The binder covered a surface of β-strands and adjoining loops on a twin-arginine translocation signal domain-containing protein from Mycobacteriales, where aliphatic and aromatic side chains lay among polar ones. All structures and binding effects described here were computed, not measured.

Target sequence: MSARTRQHVLRTLAVAVAAATATVLSPTGEAAAAVRPGLYTSTTWSSGIILLQREGRVQNGELVLIGRYRIHPTRNGGYVDFFPSHRVIMNSDGRGGYEGPAFLGGLEVGRFTLTPR

Starting sequence of the 85-residue helical minibinder: MEELIKEIKKKYKEVIEATKAGEDLKETEKMLEEASKFLEKAIKDNAEEIANNLSYIATFYEFKFADLLLKFYIARKFREEAARQ

Computed backbone of the complex, before any changes:
């Protein structure tokens, strides 16, 4: 593999996110479902600033970014665990998308959103 | 490469635990700086091996993002501490 190709791979890869262990459950429960399959813009925020924004895909119970991450269903959406200890919560926003806190080792360090395309 | 990944995991786990304790923001920031330098050197020294393996690419991007999130979190904590004085 050439040095240019290696640099392009490293430059074009989005920074992946690891999930915290915090548990946040939606109060509405009964309509809880896996995150709807489809194309999304994934956005991670911290202190009101967008840190990372990339195309994401939900398919086969997974969130597909650079890697594939199992979506664990909840009453109002789901969560995924990224490494290291980075959990993001994806609660239905009532508008076809998902939003929730992002944690590192239980520290709430930001927010994560999936916006449908 | 797996041994290196284990070492990086350990360094960031230590930073996260110090951040959760919240007892000494300056020491925590120093720990993060040291972890960041170690990560940058690891990427530089192993760039070709990482670039040739999608799993390693994903893993090291996760490390870089955790590093960035911690930097933003700790910076916010410093601002909050200054505002309380």
């Amino acid at each position: 593999m050439s040095a240019r190709t290696r640099q392009h791979v490293l430059r074009t890869l989005a920074v992946a996110v690891a999930a915290a262990t915090a548990t946040v459950l939606s109060p509405t429960g009964e309509a809880a479902a896996a995150v709807r399959p489809g194309l999304y813009t994934s956005t991670t925020w911290s202190s009101g600033i967008i840190l990372l924004q990339r195309e994401g895909r939900v398919q086969n119970g997974e969130l597909v970014l650079i890697g594939r991450y199992r979506i664990h269903p909840t009453r109002n959406g789901g969560y995924v665990d990224f490494f290291p200890s980075h959990r993001v919560i994806m609660n239905s926003d009532g508008r076809g998308g998902y939003e929730g806190p992002a944690f590192l080792g239980g520290l709430e360090v930001g927010r994560f959103t999936l916006t449908p395309r | 490469m797996e041994e290196l990944i284990k070492e990086i995991k350990k360094k960031y786990k230590e930073v996260i635990e110090a951040t959760k304790a919240g007892e000494d923001l300056k020491e925590t920031e120093k720990m993060l700086e040291e972890a960041s330098k170690f990560l940058e050197k690891a990427i530089k020294d192993n760039a070709e091996e990482i670039a040739n393996n999608l799993s390693y690419i994903a893993t090291f991007y996760e490390f870089k993002f955790a590093d960035l999130l911690l930097k933003f979190y700790i910076a916010r904590k410093f601002r909050e501490e200054a505002a309380r004085q």

Each mutant was made from, and compared with, the best binder so far, termed the working design. Mutations were carried forward only where stated.

The first mutant placed charges in helix 3 through L69E and L70K. Neither leucine had assignable partners, because the starting design could not be placed reliably on the target. The mutant was predicted to be less able to bind, and its placement was also uncertain. Losing hydrophobic surface may have been costly.

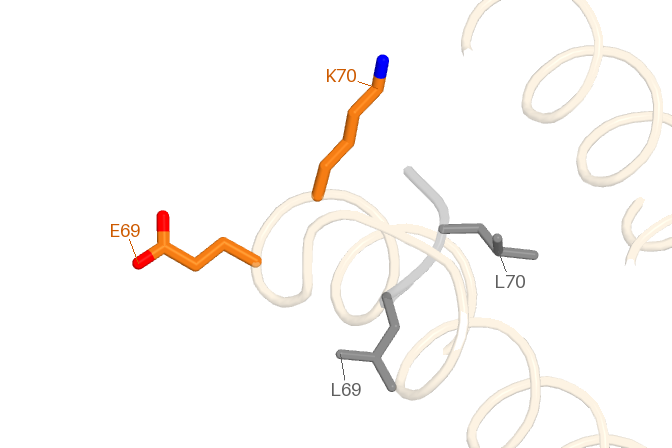
L69E and L70K, with the old binder overlaid on the new pose, old side chains gray and new ones orange; target residues, otherwise blue, are too distant to appear. Only one of the repeated predictions is pictured each time, with dashes for its possible hydrogen bonds; the text follows the consensus of the predictions, so the two can differ.

N52M in helix 2 and E62F in helix 3 replaced polar residues of unknown contacts with hydrophobic ones. The pair weakened predicted affinity. No dependable binding mode emerged to explain why.

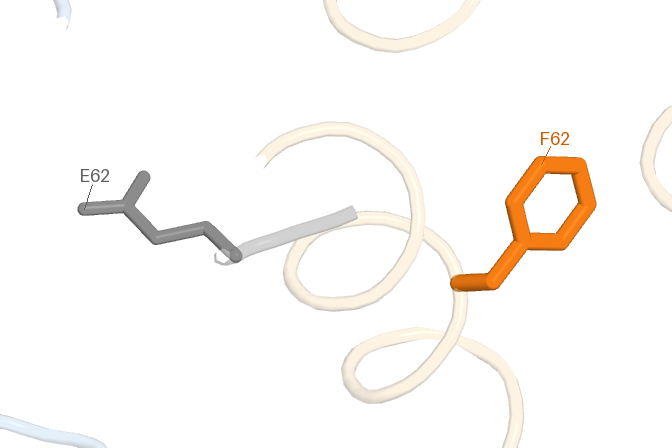
E62F, with the old binder overlaid on the new pose and no target residue nearby.

K20Q removed a charge from helix 1, while L68F enlarged a side chain in helix 3, both at sites without defined partners. By the model's reckoning, this was a weaker binder than the working design. Its orientation remained unresolved.

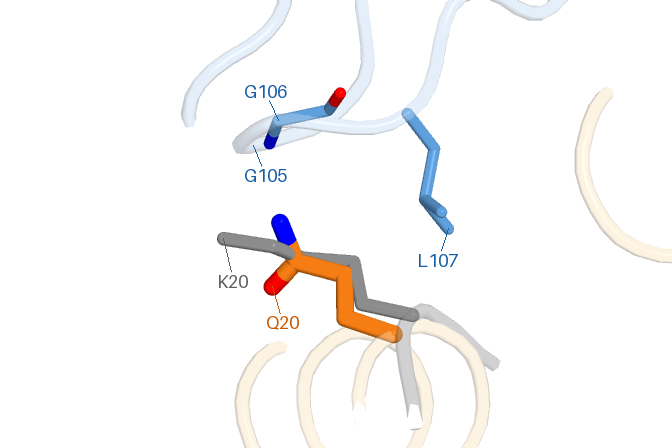
K20Q near target G105, G106 and L107, with the old binder overlaid on the new pose.

E62D alone shortened the glutamate, whose contacts were undetermined, by one methylene. The result was a computed loss for binding. The complex was again uncertain, but since the charge was preserved, reach or helix propensity may have mattered.

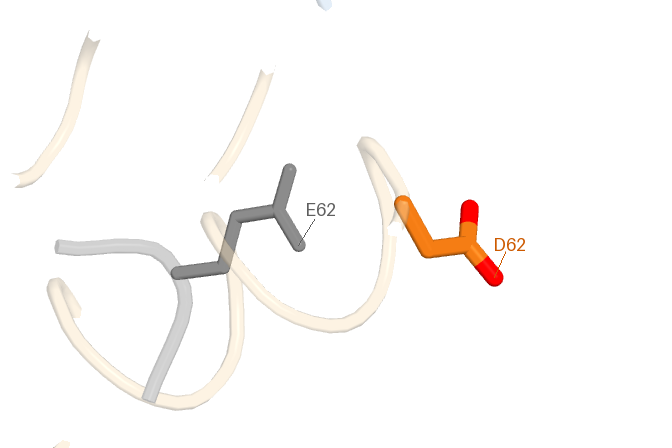
E62D, with the old binder overlaid on the new pose and no target residue in range.

E62Y and F63D reversed the order of an acidic and an aromatic residue, neither with established contacts. The mutant was predicted to bind worse than the working design, and gave no trustworthy geometry from which to infer a cause.

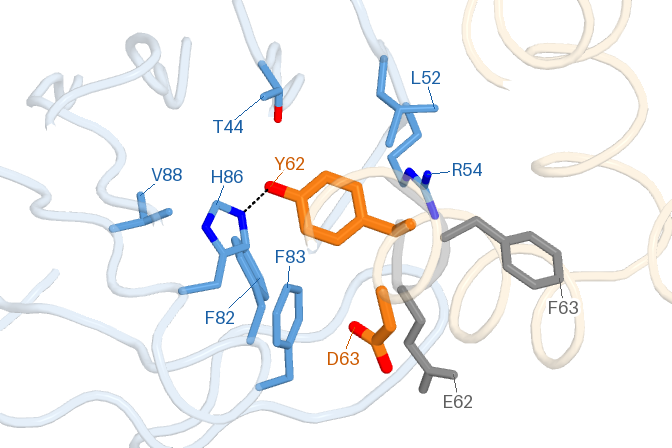
E62Y and F63D near target residues including F82, F83 and H86, with the old binder overlaid on the new pose.

Y61F removed a hydroxyl and L68G an entire side chain, at helix 3 sites of unknown partners. The mutant was expected to be about as able to bind as the working design, and was not retained. Its placement stayed doubtful, so tolerance could not be distinguished from offsetting effects.

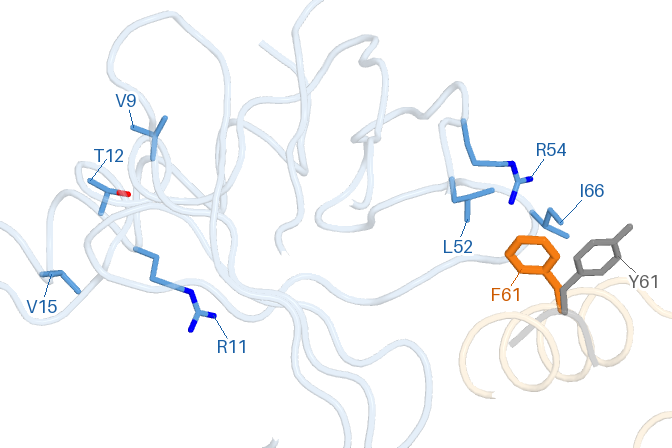
Y61F with target residues including L52, R54 and I66.

E62F and L69W introduced large aromatic groups in place of residues with no assigned contacts. Together they lowered modelled affinity. The binder still lacked a settled position, leaving the loss unexplained.

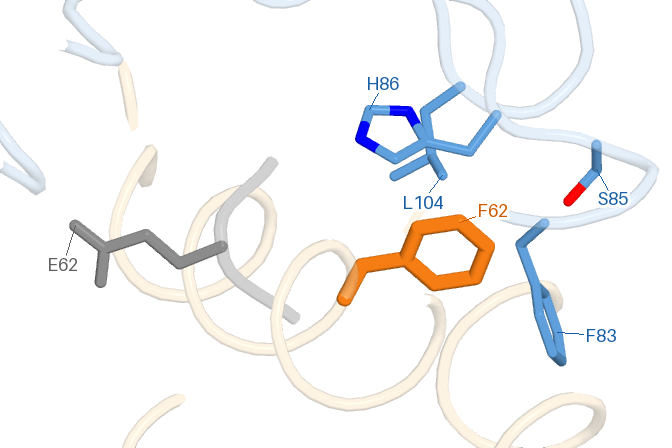
E62F near target F83, S85, H86 and L104, with the old binder overlaid on the new pose.

N52V and A66L added aliphatic groups to helices 2 and 3, where the original contacts were likewise undefined. The model rated this mutant the weaker binder, without a reliable interface to show which mutation was responsible.

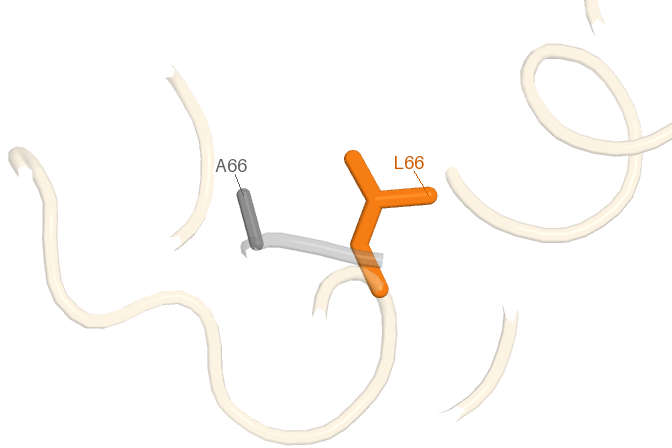
A66L, with the old binder overlaid on the new pose and no target residue close by.

L69N and F72H made two hydrophobic residues of uncertain contacts more polar. This amounted to a predicted loss for binding. No clear pose emerged, although reduced hydrophobicity on this face of helix 3 was a plausible cause.

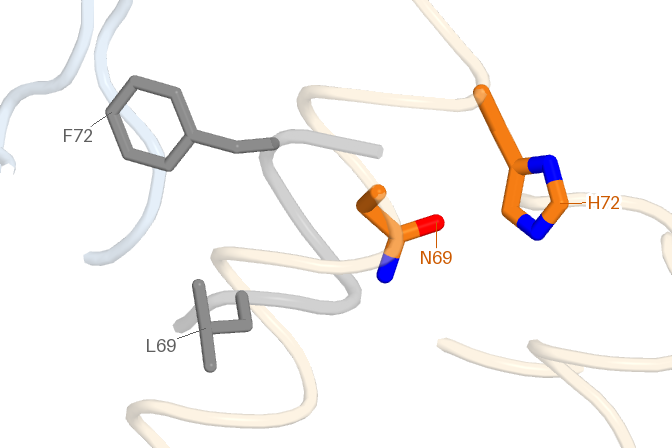
L69N and F72H, with the old binder overlaid on the new pose and no target residue near enough to draw.

A51D added an acid to helix 2, and E62R reversed a charge in helix 3, with neither original residue having known partners. Computed binding was worse than for the working design. The unresolved complex offered no explanation.

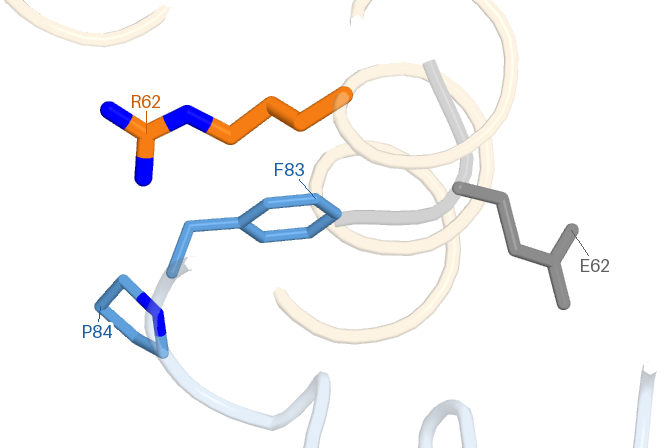
E62R near target F83 and P84, with the old binder overlaid on the new pose.

F65P and Y73F altered two helix 3 aromatics whose contacts were unassigned. They were predicted to leave the binder less able to engage the target. Placement remained unreliable; proline may have disrupted the helix, but its effect was not isolated.

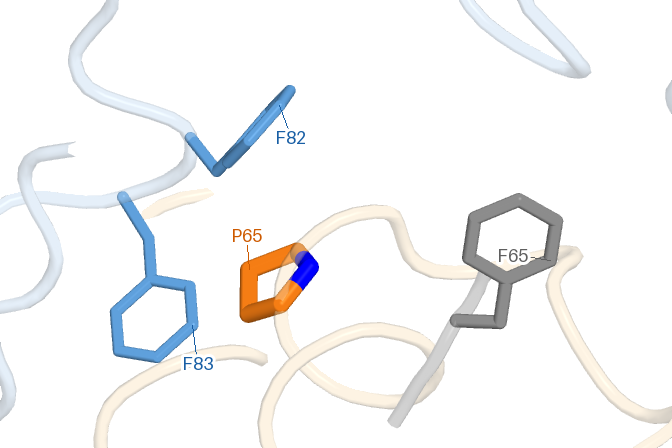
F65P near target F82 and F83, with the old binder overlaid on the new pose.

T19L exchanged a helix 1 threonine, also without defined contacts, for a larger nonpolar residue. It improved predicted affinity, and this mutant became the working design. The binder now adopted a well-defined pose, with its L19 resting against target L107. The leucine pairing probably helped anchor helix 1, and greater helix propensity may also have contributed.

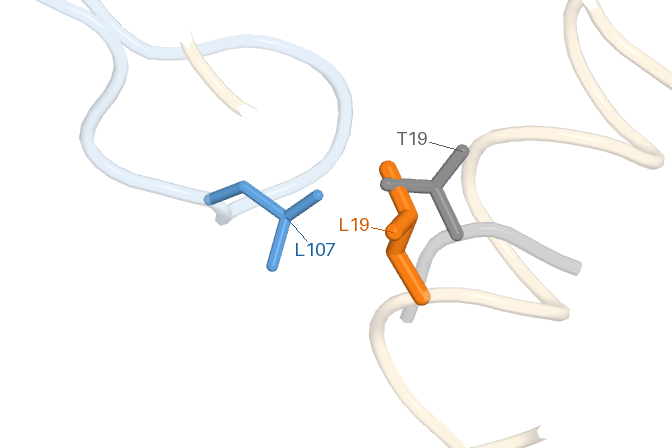
T19L with target L107.

T59Q and F65L were then combined in helix 3. T59 had made no consistent target contact, whereas F65 had lain against target T44, L52 and H86. By the model's reckoning the mutant was a far stronger binder, and both mutations were kept. Q59 reached target F83, and L65 retained the partners of the phenylalanine. Binder L69 and F72 gained contacts with target T44 and I49, respectively, while binder I16 and Y61 lost theirs with target G105 and R54. The longer glutamine may have added useful packing and the smaller leucine let the helix settle, but their contributions were not separated.

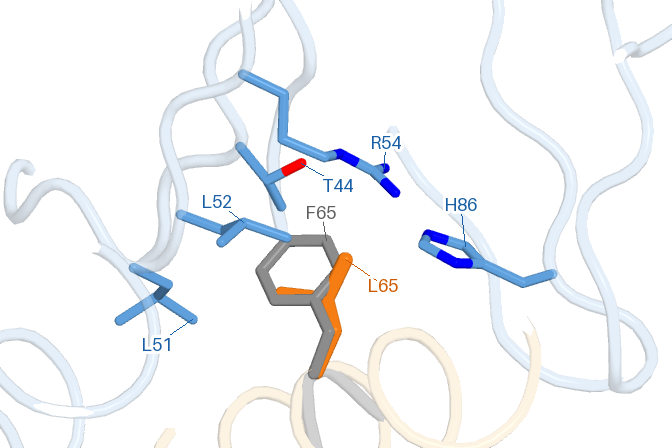
F65L near target T44, L51, L52, R54 and H86, with the old binder overlaid on the new pose.

A58D and Y61I changed two helix 3 residues that had both contacted target I66. The result was a large predicted gain for binding, and the pair entered the working design. D58 stayed against target I66 and formed a hydrogen bond with target Y69. I61 only grazed target L52, R54 and I66, and binder I57 lost its contact with I66. The added hydrogen bond was a plausible source of the gain, although removing the bulky tyrosine could also have helped.

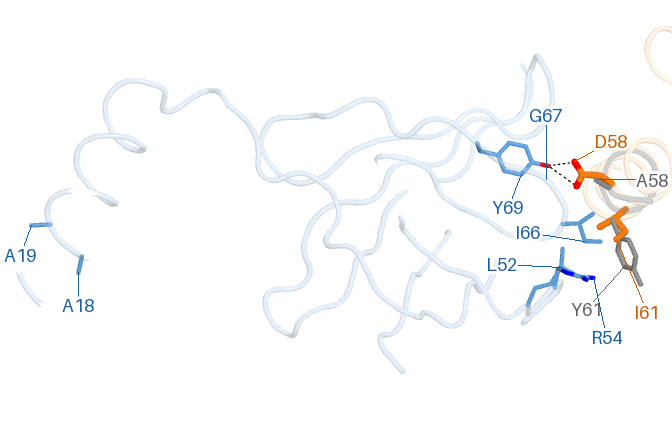
A58D and Y61I with target residues including L52, R54, I66 and Y69.

D58G and L68M came next. D58 had engaged target I66 and Y69, while L68 had only brushed target L51. Modelled binding was far worse than for the working design. Neither new residue held a steady target contact, and the binder shifted. Loss of the aspartate's interactions, together with glycine's flexibility, seemed the likelier cause, though neither mutation was tested alone.

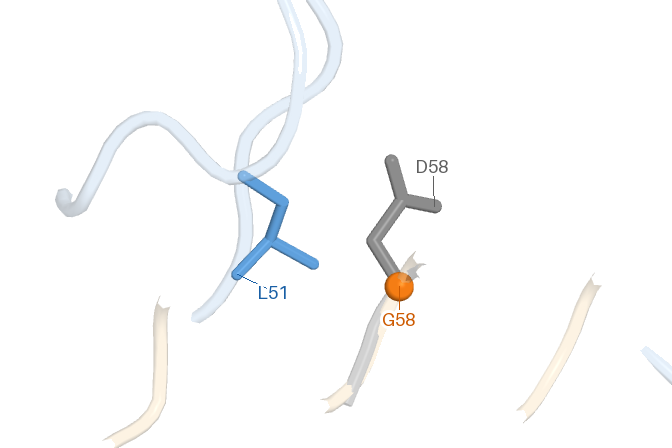
D58G with target L51, the old binder overlaid on the new pose.

E62Q and L65K altered neighboring turns of helix 3. E62 had lain against target F82 and F83 and hydrogen-bonded to H86, and binder L65 had contacted target T44, L52 and H86. The mutant was expected to be less able to bind. Q62 preserved the packing but lost the hydrogen bond. K65 kept the leucine's partners and formed its own hydrogen bond to H86, but brought positive charge close to target R54. Repulsion and loss of the carboxylate may have outweighed both that bond and a new contact between binder Y73 and target E108.

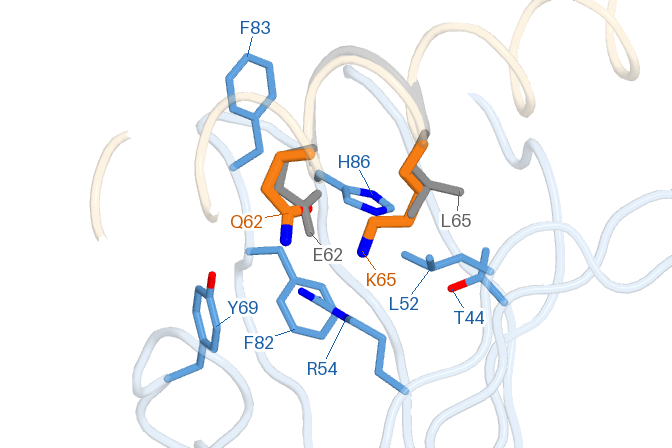
L65K and E62Q with target residues including T44, L52, R54, F82, F83 and H86.

D58P and E62N replaced the acids that had hydrogen-bonded to target Y69 and H86, respectively. The pair greatly weakened predicted affinity, and the binder could no longer be placed with confidence. Removing both carboxylates while introducing a proline into the helix probably undermined this part of the interface.

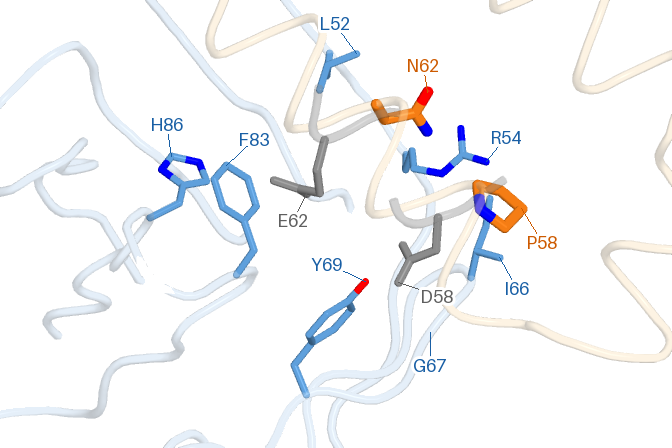
E62N and D58P near target residues including I66, Y69, F83 and H86, with the old binder overlaid on the new pose.

The best design overall carried T19L, A58D, T59Q, Y61I and F65L. It was predicted to bind far better than the starting design, through a confidently modelled interface.

Final sequence: MEELIKEIKKKYKEVIEALKAGEDLKETEKMLEEASKFLEKAIKDNAEEIANNLSYIDQFIEFKLADLLLKFYIARKFREEAARQ

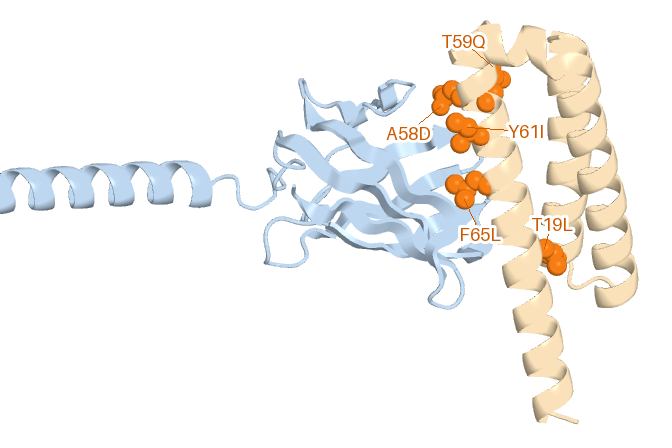
The final complex, with the target pale blue, the binder pale orange and side chains that differ from the start as orange spheres.

For this target, the predictions favored a largely hydrophobic helix 3 laid against the strands. Binder L65 covered target T44, L52 and H86; binder L69 met target T44, L51, L104 and V109; and binder F72 met target S46, I49 and L51. Binder A66, L70 and Y73, with I16 and L19 from helix 1, covered the nonpolar patch formed by target L104, L107 and V109, while binder K9 and F63 lay against target F83. Leucine at position 19 was the only improvement isolated by a single mutation. Glutamine at 59 and the smaller aliphatic residues at 61 and 65 were favored within pairs.

The preferred polar contacts were an aspartate at binder position 58 facing target Y69 and a glutamate at 62 facing target H86. Binder K20 and R76 added hydrogen bonds to the target's G105 backbone and S47, respectively. Every mutant that replaced E62 was predicted to bind worse, even the conservative E62D. With the caution that they came from paired mutations, the predictions also argued against polar replacements for the hydrophobic face of helix 3, positive charge near target R54, glycine at binder position 58, and proline within that helix.